# Mutating a minibinder against a Methylococcales DUF2442 protein

The target is a DUF2442 domain-containing protein from Methylococcales, and the sequence used may be a single domain of it. The site of interest spans helices, strands and loops, mixing nonpolar, polar and charged side chains.

Target sequence: MRTATTTETHQALGIIPSAPWRVLNIKIEPCHRLQVTFMDGSTGWVDLSQWLRSGRIDGSIFEALREEDFFRLAAVELGVITWPNGADLSPDAMYDALQQSAEWKPS

Starting binder, a helical design of 90 residues: SILERMINILNVLEKFEISEETRRRIEELRSQIEKAEKIFESLSPETQKSVLKALLIDLRRIYHRFFAQHSGEIAERLRKEFQKIVKEVQ

Here is the predicted structure of the unmutated complex.
Amino acid sequence: MRTATTTETHQALGIIPSAPWRVLNIKIEPCHRLQVTFMDGSTGWVDLSQWLRSGRIDGSIFEALREEDFFRLAAVELGVITWPNGADLSPDAMYDALQQSAEWKPS
Amino acid sequence: SILERMINILNVLEKFEISEETRRRIEELRSQIEKAEKIFESLSPETQKSVLKALLIDLRRIYHRFFAQHSGEIAERLRKEFQKIVKEVQ
């Protein structure tokens, strides 16, 4: 009968547009750190310095993030923290860690 | 189509040794994309874009889990294809 709204279409497809793990905004901080706000209003700190220094990311898309000028280009794209080269951070891992602690410092 | 390209990415991911959790997420997303394909042309352009963006978010979550478990040339090809789709949807 009537045309489905965007909200009705999302529901029919099983899409949850306000999922709490989606990132709402970020604040870029020095030394490979971010302040993150999620859709549910929770916040926390992400410190990538240890992970970025590790050899685990050698040869990967994440190498570019070691450069502070490039790291600073982080933005929220479709609820996910993303860099211009396509690198991104898993919102699931980040959200879960930040529900347990004020800071997530992956290694 | 963009939806078909997203399915192709999932098809490639399924060929690898992946965790049971990742496989379940792939199956769920495939179902959502297939449902979207059936109604896509009937949606307004605004709703079409909203649906594509939402599905891309879920695909990115699966891709990120794959990237954590696998590396190399195929992973780089998938990253490039995903990035192309994101640019086209924006």

All structures and verdicts on binding here are computed, and none has been tested by experiment. Each trial mutates the current lead and is compared with it. The first lead is the starting design, which cannot be reliably placed on the target.

## Trial 1: Gln32Asn, Arg61Tyr, Arg79Met

Binder Gln32 in helix 2 is shortened, while Arg61 in helix 3 and Arg79 in helix 4 lose their charges. None has known contacts yet. Predicted affinity falls. The variant also lacks a reliable placement, so contacts cannot explain the drop.

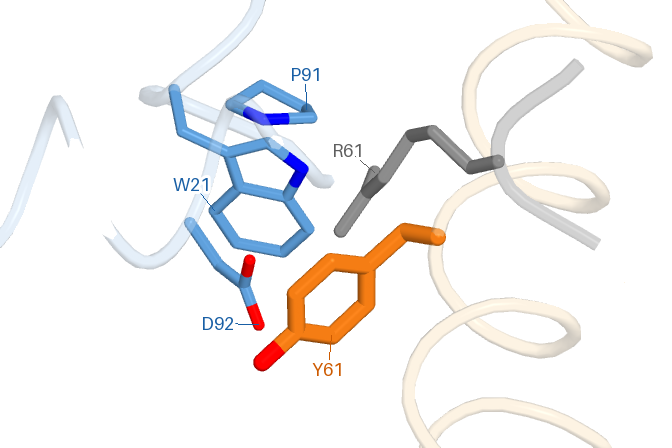
Arg61Tyr near target Trp21, Pro91 and Asp92, with the old side chain gray, the new one orange and target residues blue. Here and below, any dashes link polar atoms that lie close in one sampled model; a bond that most other predictions lack is treated as absent in the text.

## Trial 2: Arg25Asn, Gln32Asn, Arg60Gln

Two binder arginines, in helices 2 and 3, become neutral amides alongside the shorter residue 32, all without established partners. This is a poorer predicted binder, and its position on the target stays uncertain.

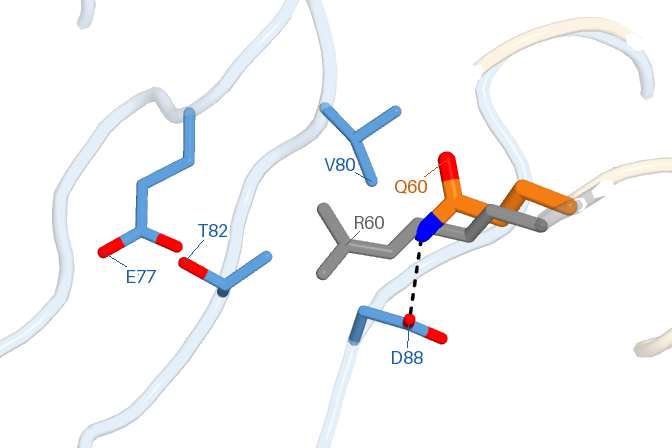
Arg60Gln with target Glu77, Val80, Thr82 and Asp88.

## Trial 3: Gln32Arg, Leu56Arg, Gln83Ile

Arginines enter helices 2 and 3, and helix 4 trades an amide for a branched hydrocarbon. The old residues have no assignable contacts. Predicted affinity falls, with no dependable complex to show why.

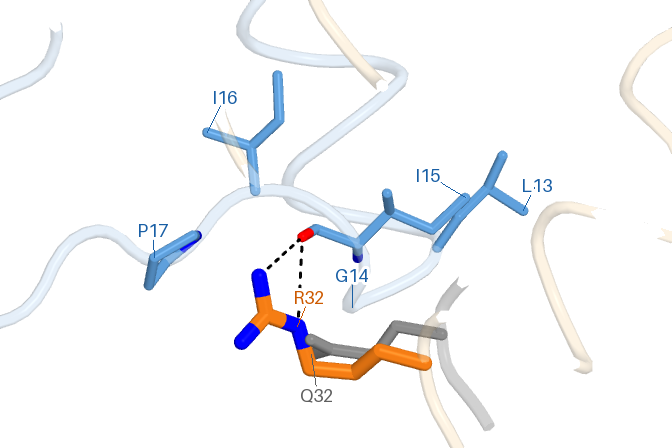
Gln32Arg beside target Leu13 through Pro17.

## Trial 4: Gln32Asn, Ile39Leu, Arg65Lys

These conservative swaps in helices 2 and 3 also replace residues with unknown partners. The result is a poorer predicted binder that remains unplaced, and the starting design stays the lead.

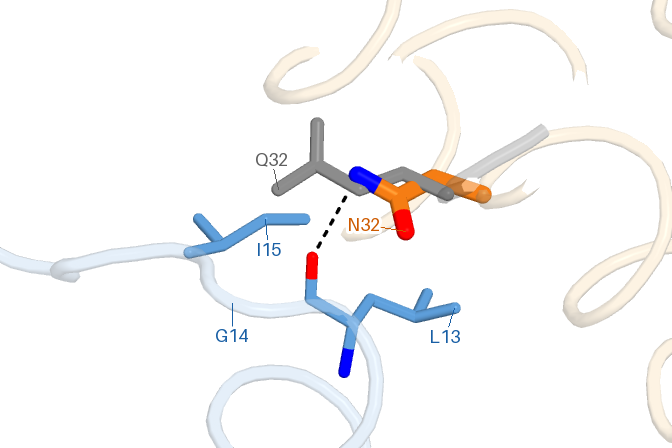
Gln32Asn beside target Leu13, Gly14 and Ile15.

## Trial 5: Val51Thr

Binder Val51 in helix 3, with no defined contacts, exchanges a methyl group for a hydroxyl. Predicted affinity rises, and this variant becomes the current lead. The binder now has a credible placement, with Thr51 hydrogen bonding to target His10. Threonine keeps valine's shape, so the added polar bond plausibly helps settle the orientation.

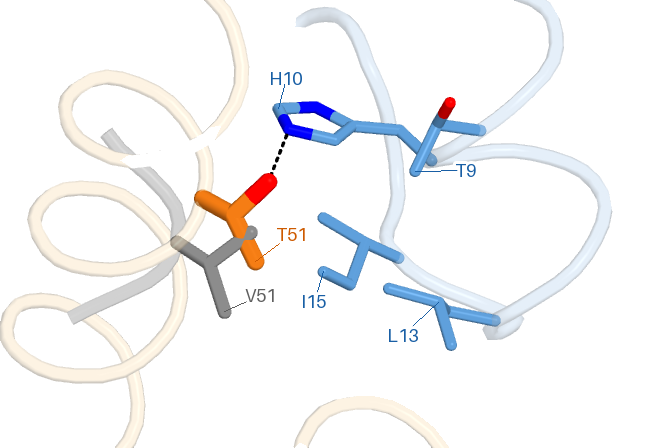
Val51Thr among target Thr9, His10, Leu13 and Ile15.

## Trial 6: Gln83Glu

Binder Gln83 in helix 4 grazes target Asn85 and Gly86. Making it acidic gives a poorer predicted binder. Glu83 finds no lasting partner. Binder Ile57 also leaves target Arg22, Arg60 loses its bond to the target's Glu77 backbone, and His64 stops resting against target Asp88. Repulsion from those two target acids is a likely cause.

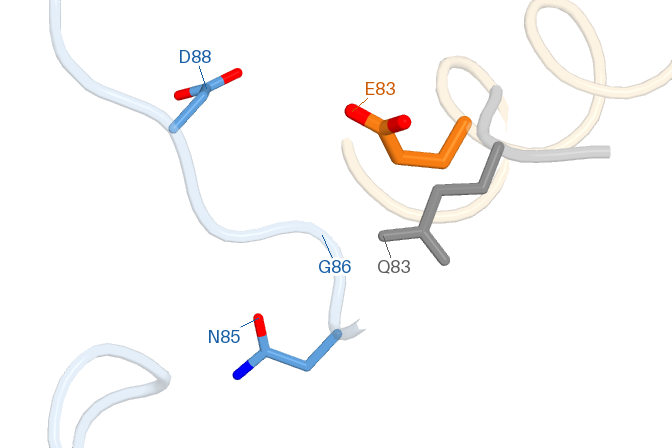
Gln83Glu near target Asn85, Gly86 and Asp88.

## Trial 7: Gln32Val, Leu55Tyr, Arg60Met

Binder Gln32 hydrogen bonds to the backbone of target Gly14, and Leu55 lies against target Ile15. Binder Arg60 forms salt bridges with target Glu77 and Asp88, hydrogen bonds to Thr82 and the Glu77 backbone, and rests on Val80.

Predicted affinity falls sharply, and the binder can no longer be placed. Valine and methionine cannot make those polar bonds, and tyrosine may crowd Ile15, but the effects cannot be separated.

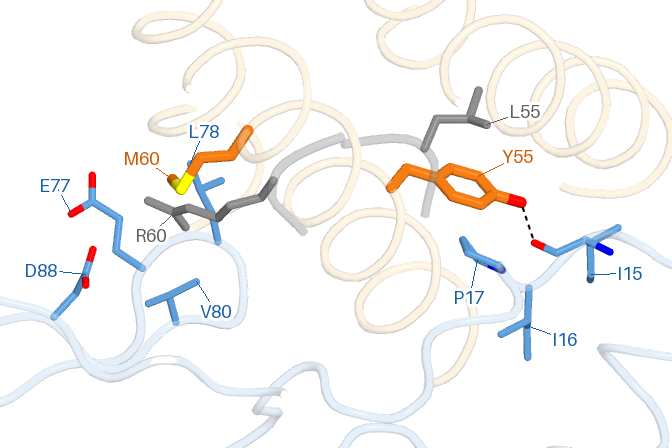
Arg60Met and Leu55Tyr with target residues including Ile15, Glu77, Val80 and Asp88.

## Trial 8: His64Asn

Binder His64 in helix 3 hydrogen bonds to target Asp88 and lies along Asp88, Leu89 and Ser90. With asparagine, predicted affinity falls. The bond to Asp88 survives, but the packing disappears, as does binder Arg60's bond to the target's Glu77 backbone. The ring apparently supplies surface contact that a small amide cannot.

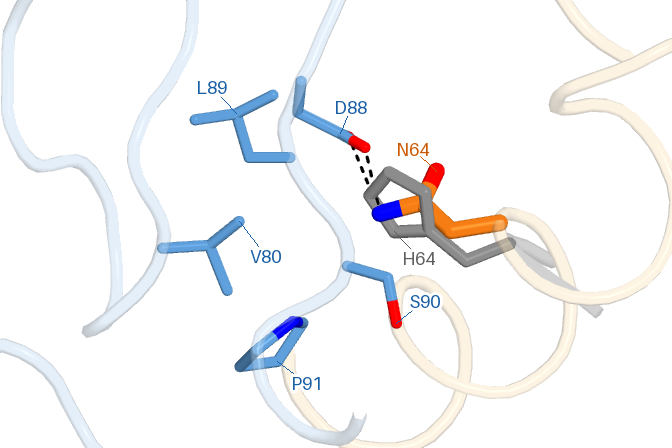
His64Asn beside target Asp88, Leu89, Ser90 and Pro91.

## Trial 9: Thr47Lys, Arg60Gln, Lys87Gln

Binder Thr47 in helix 3 hydrogen bonds to target Thr6 and nestles against Thr6 and Thr9. Arg60 bridges the two target acids, and Lys87 in helix 4 only brushes target Glu77. The variant is a far poorer predicted binder, with no trustworthy placement. Losing Arg60's charge is a suspect, as in trial 7, though a long lysine at 47 could also be disruptive.

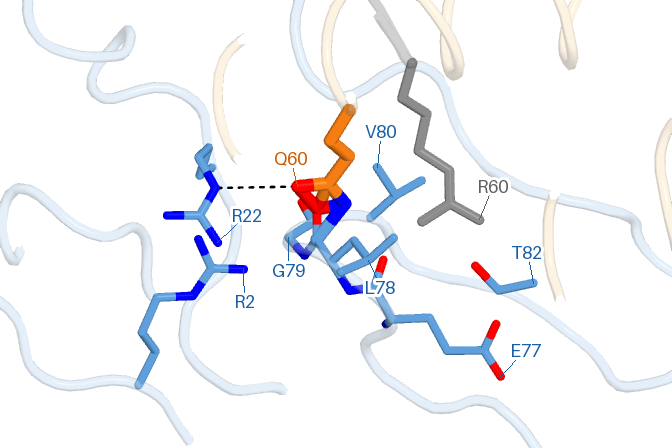
Arg60Gln near target residues including Glu77, Leu78, Val80 and Thr82.

## Trial 10: Gln83Arg

Binder Gln83, in light contact with target Asn85 and Gly86, now becomes positive. Predicted affinity rises, and the mutation joins the current lead. Arg83 forms a salt bridge with target Glu77 and leans on Gly86, while binder Arg60 gains packing against target Asp88. Together with the glutamate result, this suggests that position 83 benefits from complementing the target's negative charge.

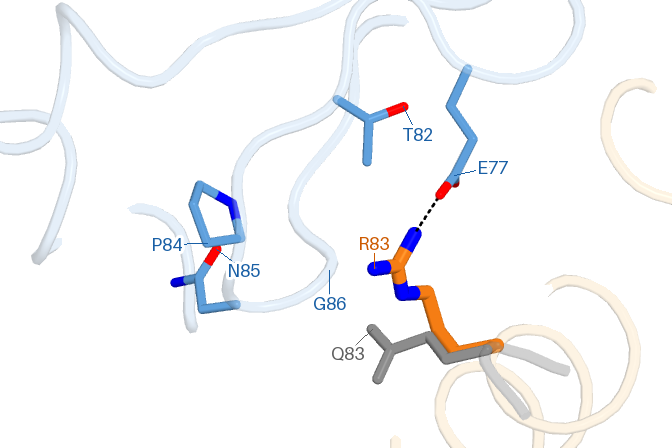
Gln83Arg with target Glu77, Thr82, Pro84, Asn85 and Gly86.

## Trial 11: Asp58Asn

Binder Asp58 in helix 3 just reaches target Trp21. Its neutral counterpart yields a poorer predicted binder. Asn58 touches Trp21 just as lightly, so the contacts leave the loss unexplained.

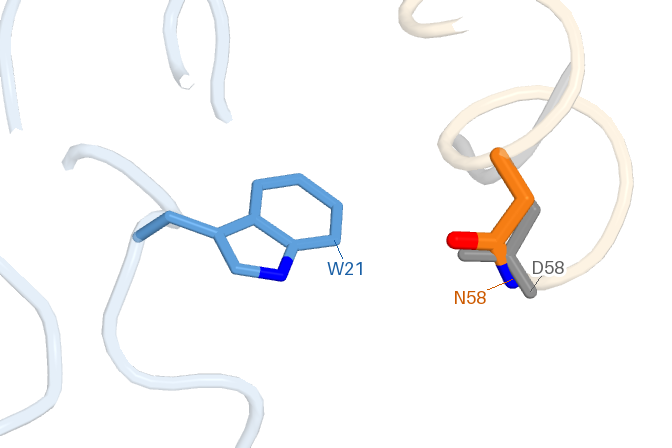
Asp58Asn beside target Trp21.

## Trial 12: Leu13Met, Ile62Val, His70Phe

Binder Leu13 in helix 1, Ile62 in helix 3 and His70 in a loop have no persistent contact with the target. Predicted affinity rises sharply, and all three mutations carry forward. The new residues do not engage the target either. Better packing within the binder is possible, but no single mutation can be credited.

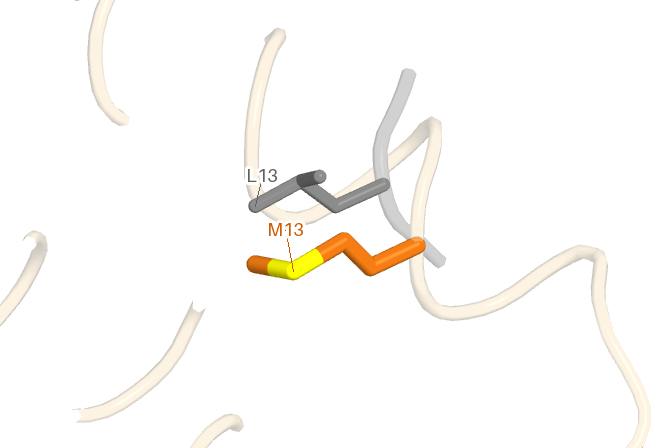
Leu13Met, with no target residue close enough to draw.

## Trial 13: Glu76Asp

Binder Glu76 in helix 4, which skims target Gly59 and Ser60, is shortened by one carbon. Predicted affinity falls. Yet Asp76 touches target Ile61 and hydrogen bonds to its backbone. Binder Tyr63 also gains a bond to target Asp88, His64 meets target Leu89, and Arg79 meets target Phe62. These gains do not explain the result, though aspartate's weaker preference for helices might contribute.

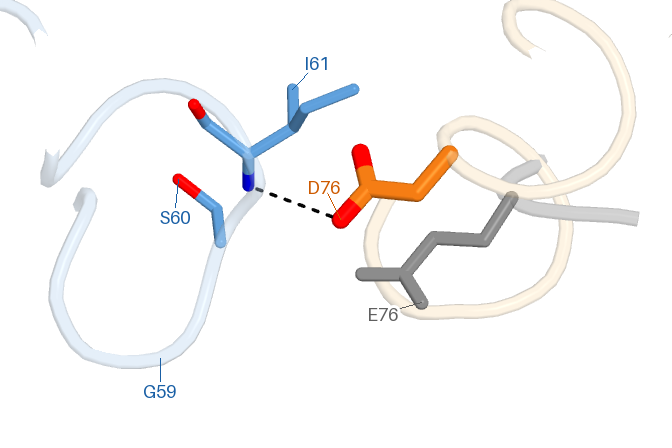
Glu76Asp near target Gly59, Ser60 and Ile61.

## Trial 14: Thr22Leu, Lys53Asp, Ala75Val

Binder Lys53 in helix 3 rests against target Leu78, while Thr22 in helix 2 and Ala75 in helix 4 have no regular target partners. The combination is a better predicted binder and becomes the current lead. Asp53 still meets Leu78, and the other two remain out of contact. The gain could reflect altered charge or internal packing, but the contacts do not say.

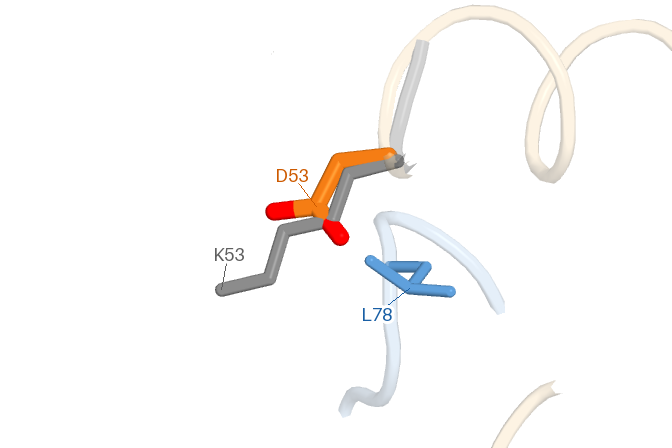
Lys53Asp beside target Leu78.

## Trial 15: Tyr63His

Binder Tyr63 in helix 3 has only a glancing contact with target Asp88. With histidine, predicted affinity falls steeply. His63 makes no lasting target contact. Although binder His64 gains target Leu89, salt bridges vanish between binder Arg65 and target Asp92 and between binder Arg79 and target Asp88. The larger ring may hold the neighboring helices in position for those pairings.

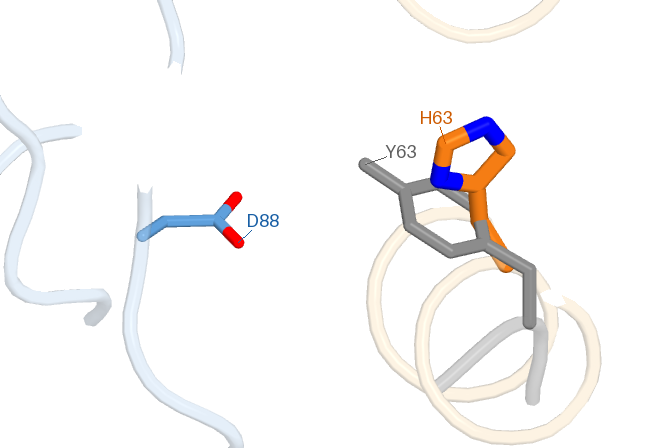
Tyr63His near target Asp88.

## Trial 16: Thr51Val, Ile57Phe, Phe67Tyr

In helix 3, binder Thr51 bonds to target His10, Ile57 fits against target Trp21, Arg22 and Leu78, and Phe67 has no stable target partner. This is a much poorer predicted binder.

Val51 trades the hydrogen bond for contact with target Leu13 and Ile15. Phe57 keeps Trp21 and Arg22 but leaves Leu78 for Gly79, Val80 and Pro91, and Tyr67 grazes target Phe62. Losing the His10 bond fits trial 5, although the bulkier residue 57 may also cost something.

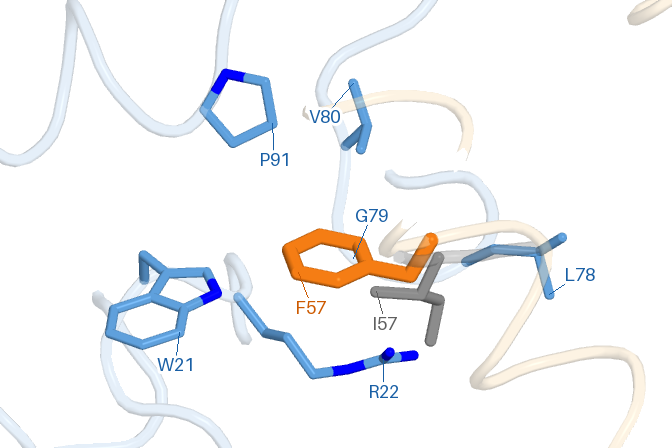
Ile57Phe among target Trp21, Arg22, Leu78, Gly79, Val80 and Pro91.

## Trial 17: Ala36Gly, Leu56Val, Arg79Lys

Binder Ala36 in helix 2 touches target Leu13, and Leu56 in helix 3 touches target Leu78. Binder Arg79 lies on target Ile61 and forms a salt bridge with Asp88. Predicted affinity falls a long way, and no reliable placement remains. Each side chain shrinks, probably weakening separate parts of the interface together, and glycine may also loosen its helix.

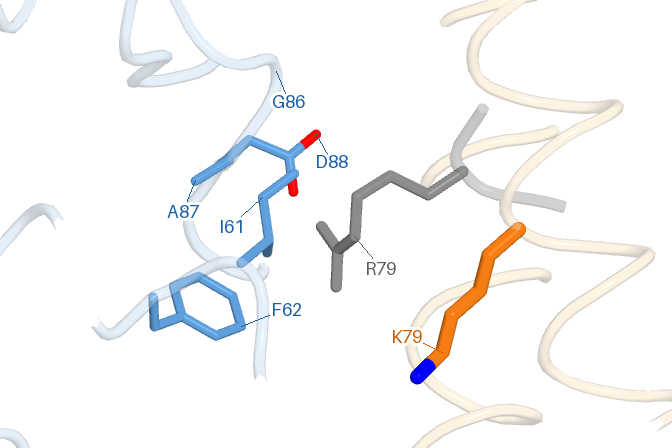
Arg79Lys near target Ile61, Phe62, Gly86, Ala87 and Asp88.

## The resulting design

The best design comes from trial 14 and carries Leu13Met, Thr22Leu, Val51Thr, Lys53Asp, Ile62Val, His70Phe, Ala75Val and Gln83Arg. It is a far better predicted binder than the start, with a confidently modelled interface.

Final sequence: SILERMINILNVMEKFEISEELRRRIEELRSQIEKAEKIFESLSPETQKSTLDALLIDLRRVYHRFFAQFSGEIVERLRKEFRKIVKEVQ

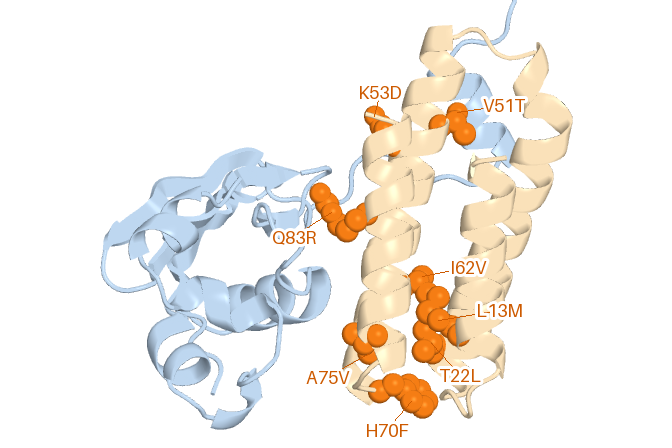
The final complex, with the target pale blue, the binder pale orange and side chains that differ from the start as orange spheres.

## What this target wants from a binder

The predictions favor arginines facing the target's acids: binder Arg60 and Arg83 at Glu77, Arg60 and Arg79 at Asp88, and Arg61 and Arg65 at Asp92. Of these, only position 83 is tested alone.

They also favor threonine at binder position 51 for target His10, and histidine at 64 to bond with Asp88 while covering the adjoining surface. Binder Gln32 and Thr47 add hydrogen bonds to the target's Gly14 backbone and Thr6.

Aliphatic side chains carry much of the modelled packing. Binder Ala36 meets target Leu13, Leu43 meets Thr9, and Ala54 and Leu55 meet Ile15. Binder Leu56, Ile57 and Val86 surround target Leu78, with Ile57 also reaching Trp21 and Arg22.

The predictions argue against an acid at binder position 83 and against Asp58Asn, Tyr63His, His64Asn and Glu76Asp. Combinations that remove Arg60 or shrink several contacting side chains also fare badly. Extra contacts alone do not ensure higher predicted affinity, and residues with little or no target contact can matter greatly.